How does a small protein hold on to a surface made mostly of loops, where histidines and acidic side chains sit among greasy patches? A binder must cover the nonpolar parts without stranding polar groups that would otherwise face water. That is the problem posed by this site on a serine/threonine protein phosphatase.

The target sequence, which may be one domain of the protein: MSCVWITSDLHLGHKNIGKFRDDIEDTQANTDWIVDFWLKNVRKRDTVIMLGDTAFTEEAVGILAGLPGRKVQYGGNHDDLPVSSYMRAFDVIRGCEKYKKLGWLSHFPLHPDELRGHFSIHGHVHYATIDDYRYVNVCCDNLQRNIGQPMIRLTDLRQLLDKRRESKEVSYDF

The starting design, a 63-residue minibinder: MLTEYEKRDIEQQFAALLGQSEAGRYRYFKWYFKIMGYSEEKAKEALEFVDALVAAHEARKRQ

Here is the predicted structure of the unmutated complex.
């Protein structure tokens, strides 16, 4: 049985990530944290959806390419690498799109007027919380803080969304 | 008050919003700075930075 995982803003290869991410000493510690979780939990038949700012160097792309699972990116990256480099790791790259039974997948949170009754599943803002239950921040550091791991299963995210619909509260319970 | 990290993030968002109207971009940024908890002073500084990005973009188009 395969799983779909969702995450964002892995920042693999980011030189200064240790200055901004809790309990992460440096670039290598960030990589070790992500890779250790990935190798333990993600299987070859799984899919990992990433919402941008994933890999910042050719070396980081190589690390990502060597990890198990199908790799899908939604939203753009603001990385300095050519597209051909990212295609070594990603099987598919898409723009901002509505994903069936979730809502909008994009790197940036969407303006409220663009939601059209759907959730905004986004990255970019790291630990920041938008005080609106329709916004779910799946940055890996925010997920670590709120659910104890850097990636969330699609099935768990759907349960989280169901709870949000009922409570109308910003919660990461599922 | 704007950090270098915040400036880079605004630049990234501006690039992603280039397909929007000028009014649409400002509407997005005004909302974004509010939900991110910027003070009135910081939001003014950030919108001035967006103005500078607009000016630079318009200058490149004329070349």
């Amino acid at each position: 049985m395969s799983c779909v995982w969702i995450t964002s803003d892995l920042h693999l290869g980011h030189k200064n990530i240790g200055k901004f991410r809790d309990d992460i000493e440096d670039t290598q510690a960030n990589t070790d944290w992500i890779v250790d979780f990935w190798l333990k939990n993600v299987r070859k038949r799984d899919t990992v959806i990433m919402l941008g700012d994933t890999a910042f160097t050719e070396e980081a792309v190589g690390i990502l390419a060597g990890l198990p699972g199908r790799k899908v990116q939604y939203g753009g990256n603001h990385d300095d690498l050519p597209v051909s480099s990212y295609m070594r790791a990603f099987d598919v790259i898409r723009g901002c799109e509505k994903y069936k039974k979730l809502g909008w997948l994009s790197h940036f949170p969407l303006h409220p007027d663009e939601l059209r009754g759907h959730f905004s599943i986004h990255g970019h803002v790291h630990y920041a919380t938008i005080d609106d239950y329709r916004y779910v921040n799946v940055c890996c550091d925010n997920l670590q803080r709120n659910i104890g791991q850097p990636m969330i299963r699609l099935t768990d995210l759907r349960q989280l969304l169901d709870k949000r619909r009922e409570s109308k509260e910003v919660s990461y319970d599922f | 008050m704007l950090t270098e990290y915040e400036k880079r993030d605004i630049e990234q968002q501006f690039a992603a919003l280039l397909g929007q109207s000028e009014a649409g971009r400002y509407r997005y940024f005004k909302w974004y700075f509010k939900i991110m908890g910027y003070s009135e002073e910081k939001a003014k500084e950030a919108l001035e930075f967006v103005d500078a990005l607009v000016a630079a973009h318009e200058a490149r188009k004329r070349q």

Every structure and binding effect described here is predicted by computation, and none is measured in a laboratory.

Two binder helices meet the target. The first presents Y5, D9, Q12, Q13 and A16, and the second presents R27, Y28, W31, Y32, I35 and M36. Each variant is made from the best design so far, called the template.

## Variant 1: Y32D

Problem: What happens when Y32D puts a short acid in the second helix?

Solution: The variant is predicted to bind more weakly. Tyrosine rests against target P109 and V125, whereas aspartate hydrogen-bonds to target H124. The binder shifts, giving its Y5 new partners but separating Q13 from target H124 and A16 from target F108. The new contacts apparently do not repay the lost ones.

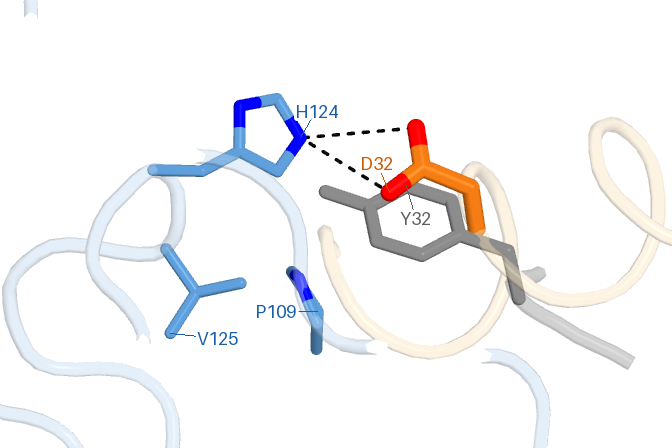
Y32D beside target P109, H124 and V125, with the old side chain gray, the new one orange and target residues blue. Dashes in these pictures mark polar contacts in a single prediction; some don't hold up in repeat predictions, and the text doesn't count them.

## Variant 2: R27I, Y32F, I35L

Problem: How does a greasier second helix, with R27I, Y32F and I35L, fare?

Solution: It is far inferior by the score, with no reliable bound arrangement. Isoleucine cannot reproduce the salt bridge from binder R27 to target D113. That is a plausible cost, but it cannot be separated from removing the hydroxyl at 32 or reshaping 35.

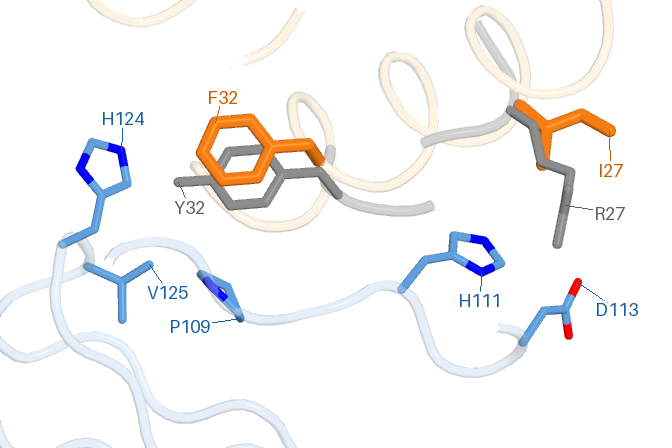
Y32F and R27I with target P109, H111, D113, H124 and V125.

## Variant 3: D9H, Q13F, Y28F

Problem: What do D9H, Q13F and Y28F do together?

Solution: They bring a large predicted loss and leave the binder's placement uncertain. In the template, Q13 hydrogen-bonds to target H124, and Y28 to the backbone of target P109. A phenylalanine side chain can make neither bond, which may contribute.

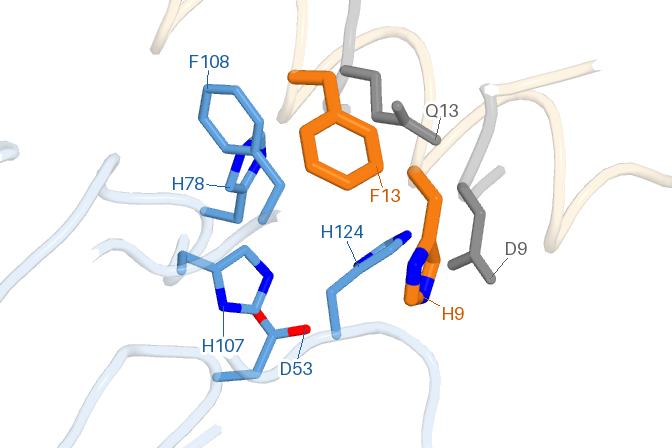
Q13F and D9H near target D53, H78, F108 and H124.

## Variant 4: Y5F, D9G, W31F

Problem: Y5F, D9G and W31F each trim a side chain. What follows?

Solution: Predicted binding weakens. F5 loses the hydrogen bond to target H126 but lies against target H11, H14, F20 and H126. G9 only grazes target H78 and H124, and F31 keeps most of tryptophan's neighbors but no longer reaches target P109. Any of the substitutions could be responsible.

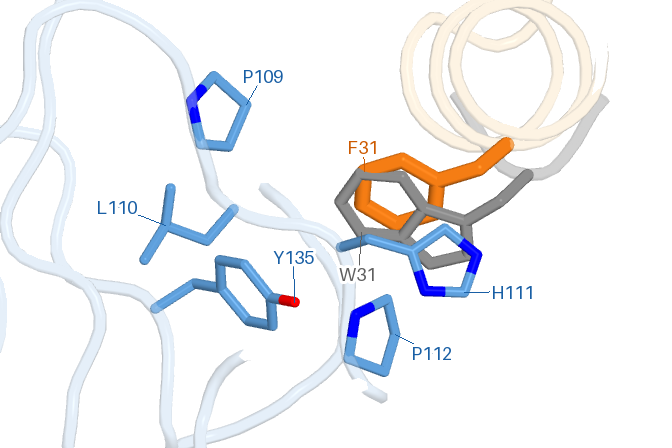
W31F amid target P109, L110, H111, P112 and Y135.

## Variant 5: W31Y

Problem: How does tyrosine compare with tryptophan in W31Y alone?

Solution: The predicted loss is large, and no dependable complex emerges. Binder W31 spreads across target P109, L110, H111, P112 and Y135. A smaller ring with a polar tip probably cannot cover that patch as the broad indole does.

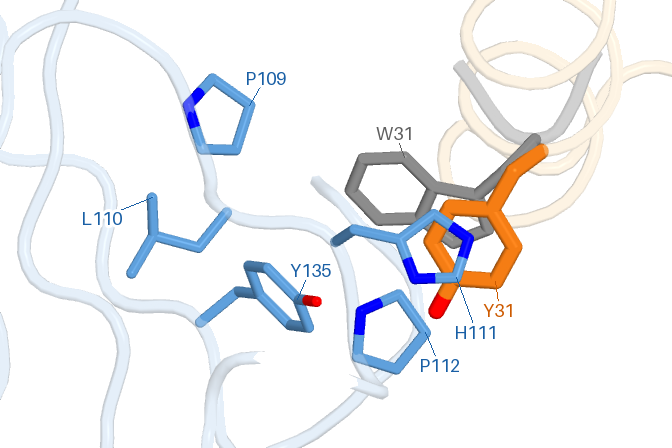
W31Y with target P109 through P112 and Y135.

## Variant 6: D9L, A16Q, I35N

Problem: What comes of redistributing polarity through D9L, A16Q and I35N?

Solution: The variant is inferior by the score. The three positions keep their respective target partners, H124, F108 and I130, while binder W31, Y32 and M36 add contacts. The contacts therefore do not explain the loss.

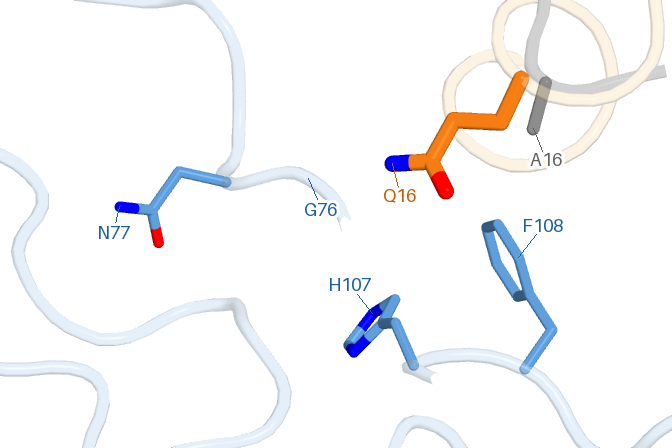
A16Q near target G76, N77, H107 and F108.

## Variant 7: Q12R, A16K, I35M

Problem: Q12R and A16K add positive charge to the first helix, alongside I35M in the second. How does the design respond?

Solution: It is predicted to bind much more weakly, with no trustworthy position on the target. Binder Q12 originally hydrogen-bonds to target D53, and A16 sits against target F108. Long, charged replacements may crowd this region, though neither is tested alone.

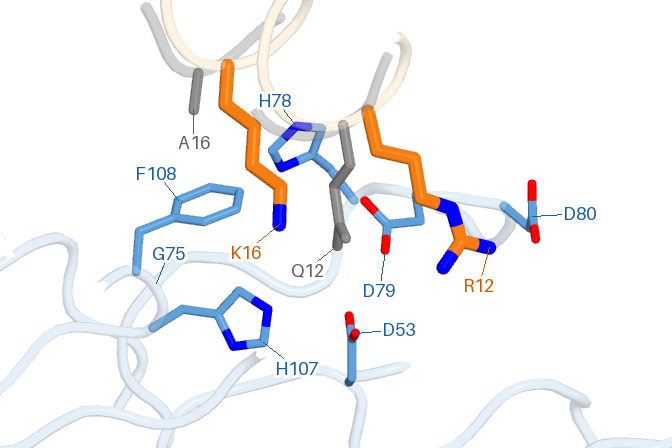
Q12R and A16K near target D53, H78, D79, D80 and F108.

## Variant 8: Q13L, R27L, Y32L

Problem: What do three leucines, Q13L, R27L and Y32L, bring?

Solution: The result is a large predicted loss, and the new contacts cannot be assigned. The substitutions remove a hydrogen-bond partner for target H124, the charge facing target D113 and the ring against target P109 and V125, so there are several possible causes.

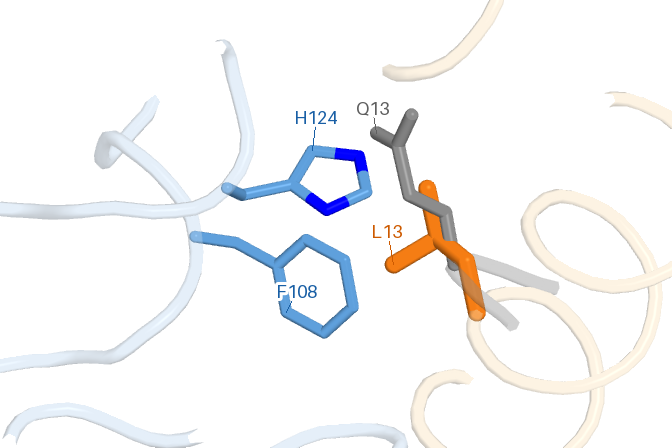
Q13L beside target F108 and H124.

## Variant 9: E4D, A16G, R27K

Problem: What is the effect of shortening three side chains with E4D, A16G and R27K?

Solution: This is a predicted gain, and the variant becomes the template. K27 keeps arginine's contact with target H111 and its salt bridge to target D113, and now also nestles against D113. Binder position 4 has no lasting contact either way, G16 merely brushes target N77 and F108, and Y5 loses its hydrogen bond to target H126. Lysine's fit may help, but the credit belongs to the set.

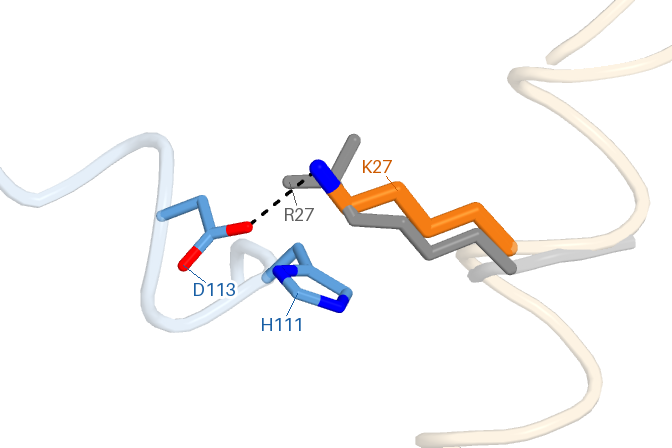
R27K with target H111 and D113.

## Variant 10: Y28E

Problem: What happens when Y28E exchanges a second-helix ring for an acid?

Solution: Predicted binding falls sharply, and the binder has no convincing placement. Y28 leans on target H111 and hydrogen-bonds to the backbone of target P109. Proline's backbone can only accept such a bond, so charged glutamate, with neither a donor nor a ring, is probably a poor match.

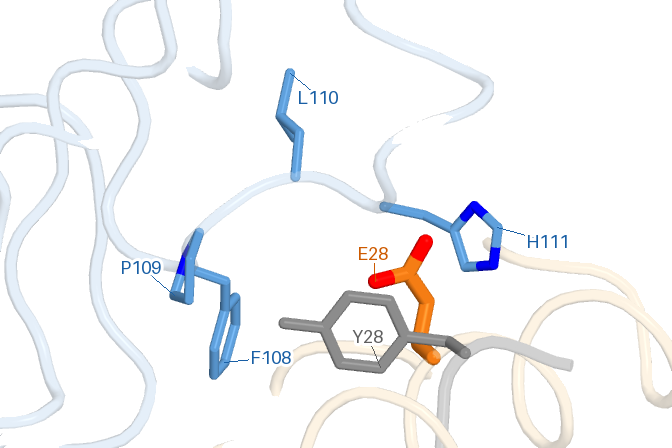
Y28E beside target F108, P109, L110 and H111.

## Variant 11: Y32H

Problem: How does the smaller, more polar ring of Y32H perform?

Solution: It is far inferior by the score. Tyrosine's contact with target V125 gives way to a glancing touch on target H124. Binder R8 and Q12 find new contacts, but Y28 loses its bond to target P109, and D9 ends up near the like-charged target D53. Y32 may help hold both helices in place.

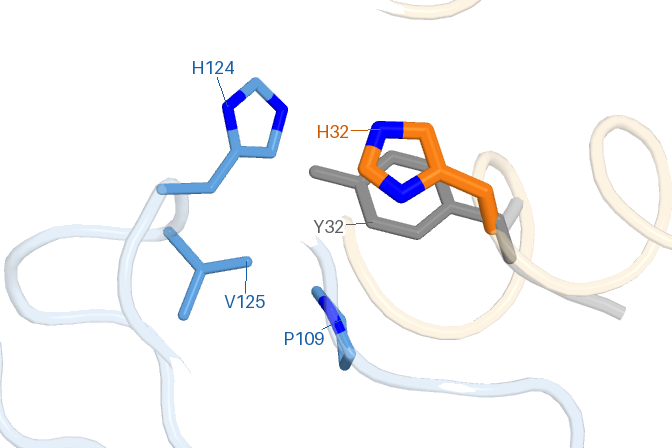
Y32H with target P109, H124 and V125.

## Variant 12: Y5W, A15K, W31F

Problem: Where do Y5W, A15K and W31F take the design?

Solution: They produce a large predicted loss, without a reliable bound structure. In the template, Y5 hardly reaches target H126 and A15 has no steady partner. Shrinking the well-connected W31 is the natural suspect, although the other substitutions could matter too.

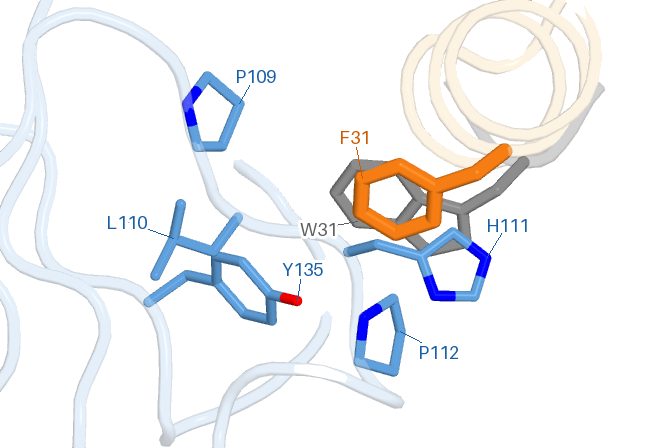
W31F with target P109 through P112 and Y135.

## Variant 13: Q13N, G16L, Y28E

Problem: What if Y28E comes with Q13N and G16L in the first helix?

Solution: Much weaker binding is predicted, and the geometry is unresolved. Y28E alone already causes a large loss, so this says little about the shorter amide at 13 or the added bulk at 16, both positions near target F108.

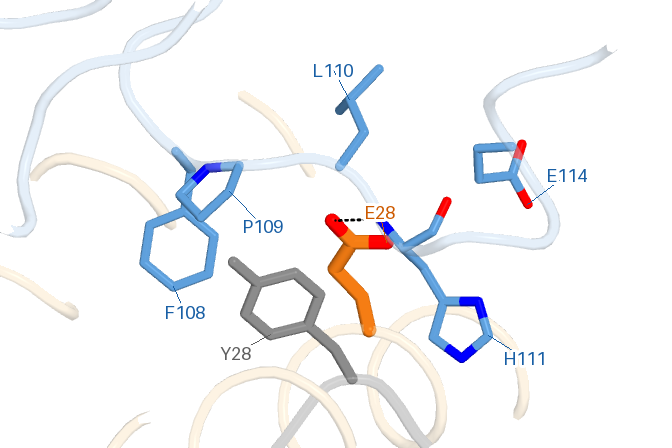
Y28E near target F108, P109, H111 and E114.

## Variant 14: Q13V

Problem: What does Q13V, a compact nonpolar substitution in the first helix, do?

Solution: The variant is predicted to bind more tightly and becomes the template. Like glutamine, valine touches target F108 and H124. Binder Q12 now reaches H124 too, and Y32 trades its contact with target V125 for a hydrogen bond to H124. Q13 has no hydrogen bond to the target in the preceding template, so valine may fill the spot without burying an unpaired amide.

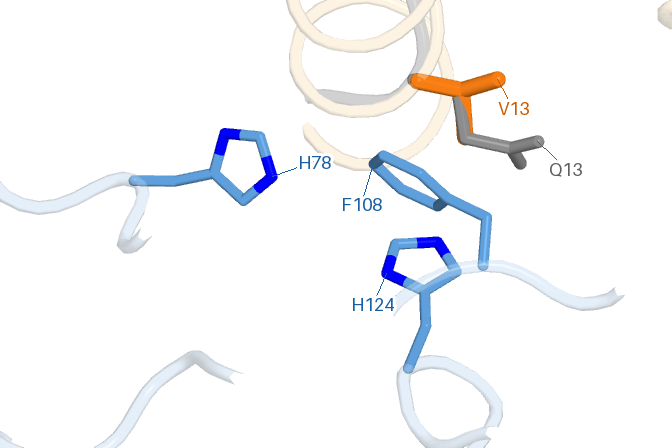
Q13V among target H78, F108 and H124.

## Variant 15: I35A

Problem: I35A cuts a second-helix side chain down to a methyl group. What is the result?

Solution: The variant is superior by the score, and I35A is carried forward. Alanine still touches target I130, and binder M36 now does as well. The smaller side chain may let its neighbor settle closer.

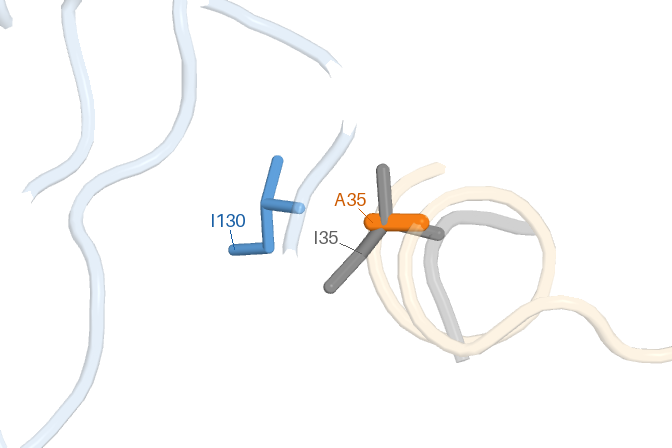
I35A beside target I130.

## Variant 16: V13Y, Y28F, W31Y

Problem: How do the aromatic substitutions V13Y, Y28F and W31Y fare together?

Solution: The predicted loss is large, with no credible docking arrangement. W31Y is already very costly alone on the starting design. In addition, F28 lacks the hydroxyl that bonds to target P109, and Y13 may be too bulky beside target F108 and H124.

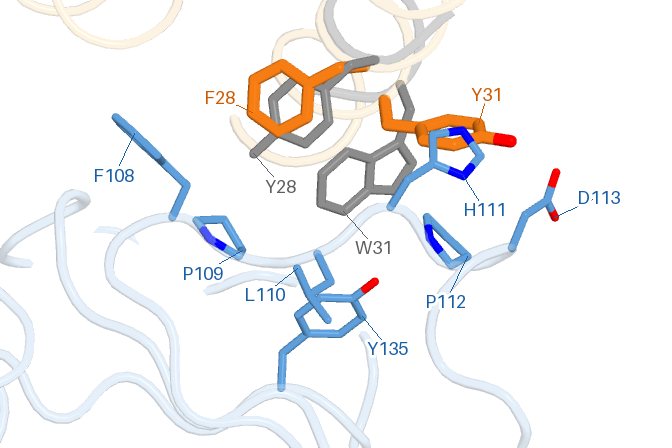
W31Y and Y28F, laid onto the earlier design's pose, with target F108 through D113 and Y135.

## Variant 17: Q12E

Problem: What does Q12E change by turning a first-helix amide into an acid?

Solution: Predicted binding is about the same, and the template keeps Q12. Glutamate retains the contact with target H124, but the hydrogen bond to target D53 becomes a close approach of like charges. That would ordinarily be unfavorable, and the contacts do not explain the tolerance.

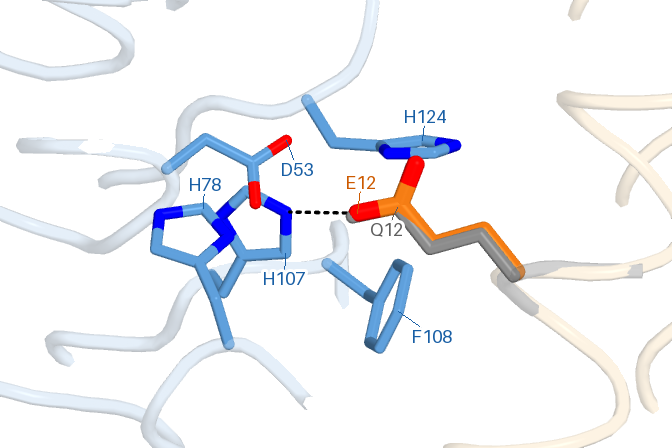
Q12E with target D53, H78, H107, F108 and H124.

## Variant 18: D9L

Problem: How does D9L behave on its own?

Solution: It gives a predicted loss. In this template, D9 hydrogen-bonds to target H124, while leucine simply lies against it. Binder Y32 also gains packing there, but the polar bond seems to be worth more.

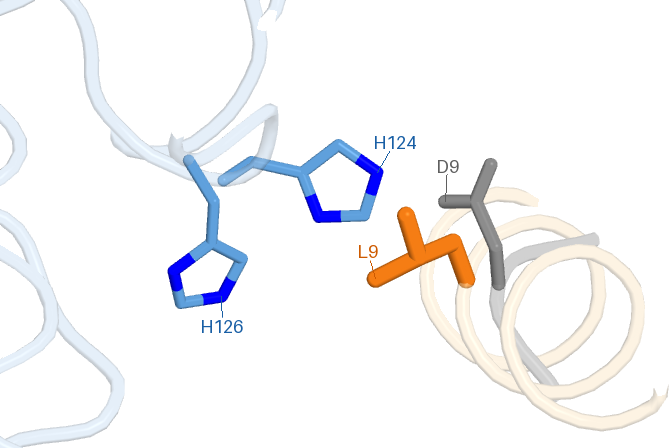
D9L near target H124 and H126.

## Variant 19: Y5F, Q12S, Y28L

Problem: What follows from combining Y5F, Q12S and Y28L?

Solution: The variant is far inferior by the score. F5 stays against target F20, and S12 hydrogen-bonds to target N77 instead of D53. L28 still touches target H111 but loses the backbone bond to P109, and binder M36 leaves target I130. The missing bond at 28 fits the other losses there, though it is not isolated.

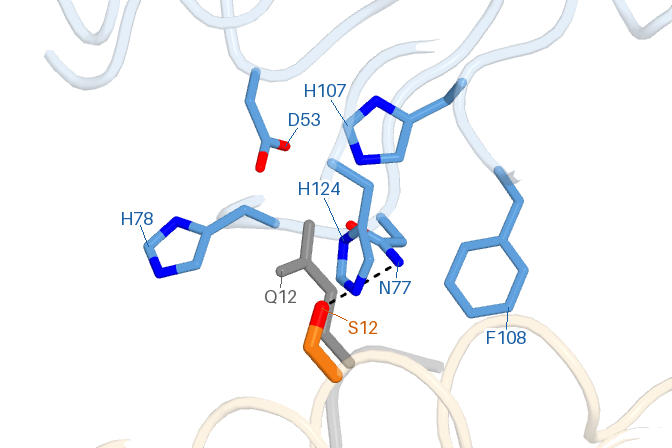
Q12S with target D53, N77, H78 and H124.

## What this target wants

The best design is variant 15, which carries E4D, Q13V, A16G, R27K and I35A. It is predicted to bind far more tightly than the start, and its interface is modelled with confidence.

The final sequence: MLTDYEKRDIEQVFAGLLGQSEAGRYKYFKWYFKAMGYSEEKAKEALEFVDALVAAHEARKRQ

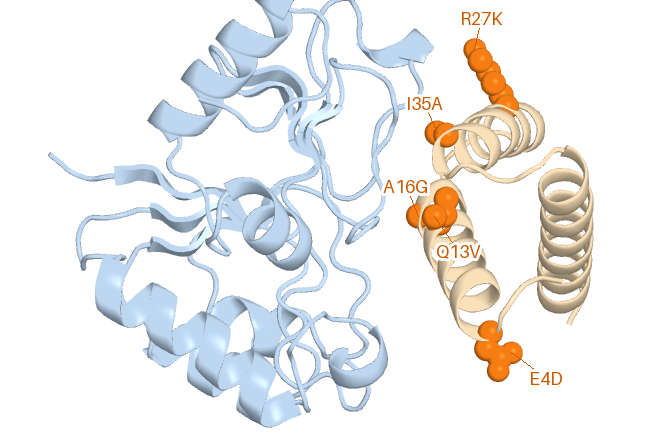
The whole final complex, with the target pale blue, the binder pale orange and side chains that differ from the start as orange spheres.

The predictions favor an aromatic core on the binder's second helix. W31 covers target P109 through P112, I130 and Y135. Y28 offers a ring to target H111 and a hydroxyl to the P109 backbone, and Y32 hydrogen-bonds to target H124. Around them, the favored design pairs a positive K27 with target D113, sets a small A35 against target I130, and lays a nonpolar M36 across target V125, A128 and I130.

On the first helix, the predictions favor compact, nonpolar V13 against target F108 and H124, and a hydrogen-bonding D9 over leucine. Y5 supplies a ring against target F20, and position 12 accepts either glutamine or glutamate. D4, G16 and K27 arrive together, so their individual value is unknown.

Above all, the predictions argue against replacing binder Y28, W31 or Y32: every variant that does so loses ground, even with another aromatic residue. Bulky side chains at 13 or 16 and nonpolar ones at 27 also call for caution, although that evidence comes only from combined substitutions.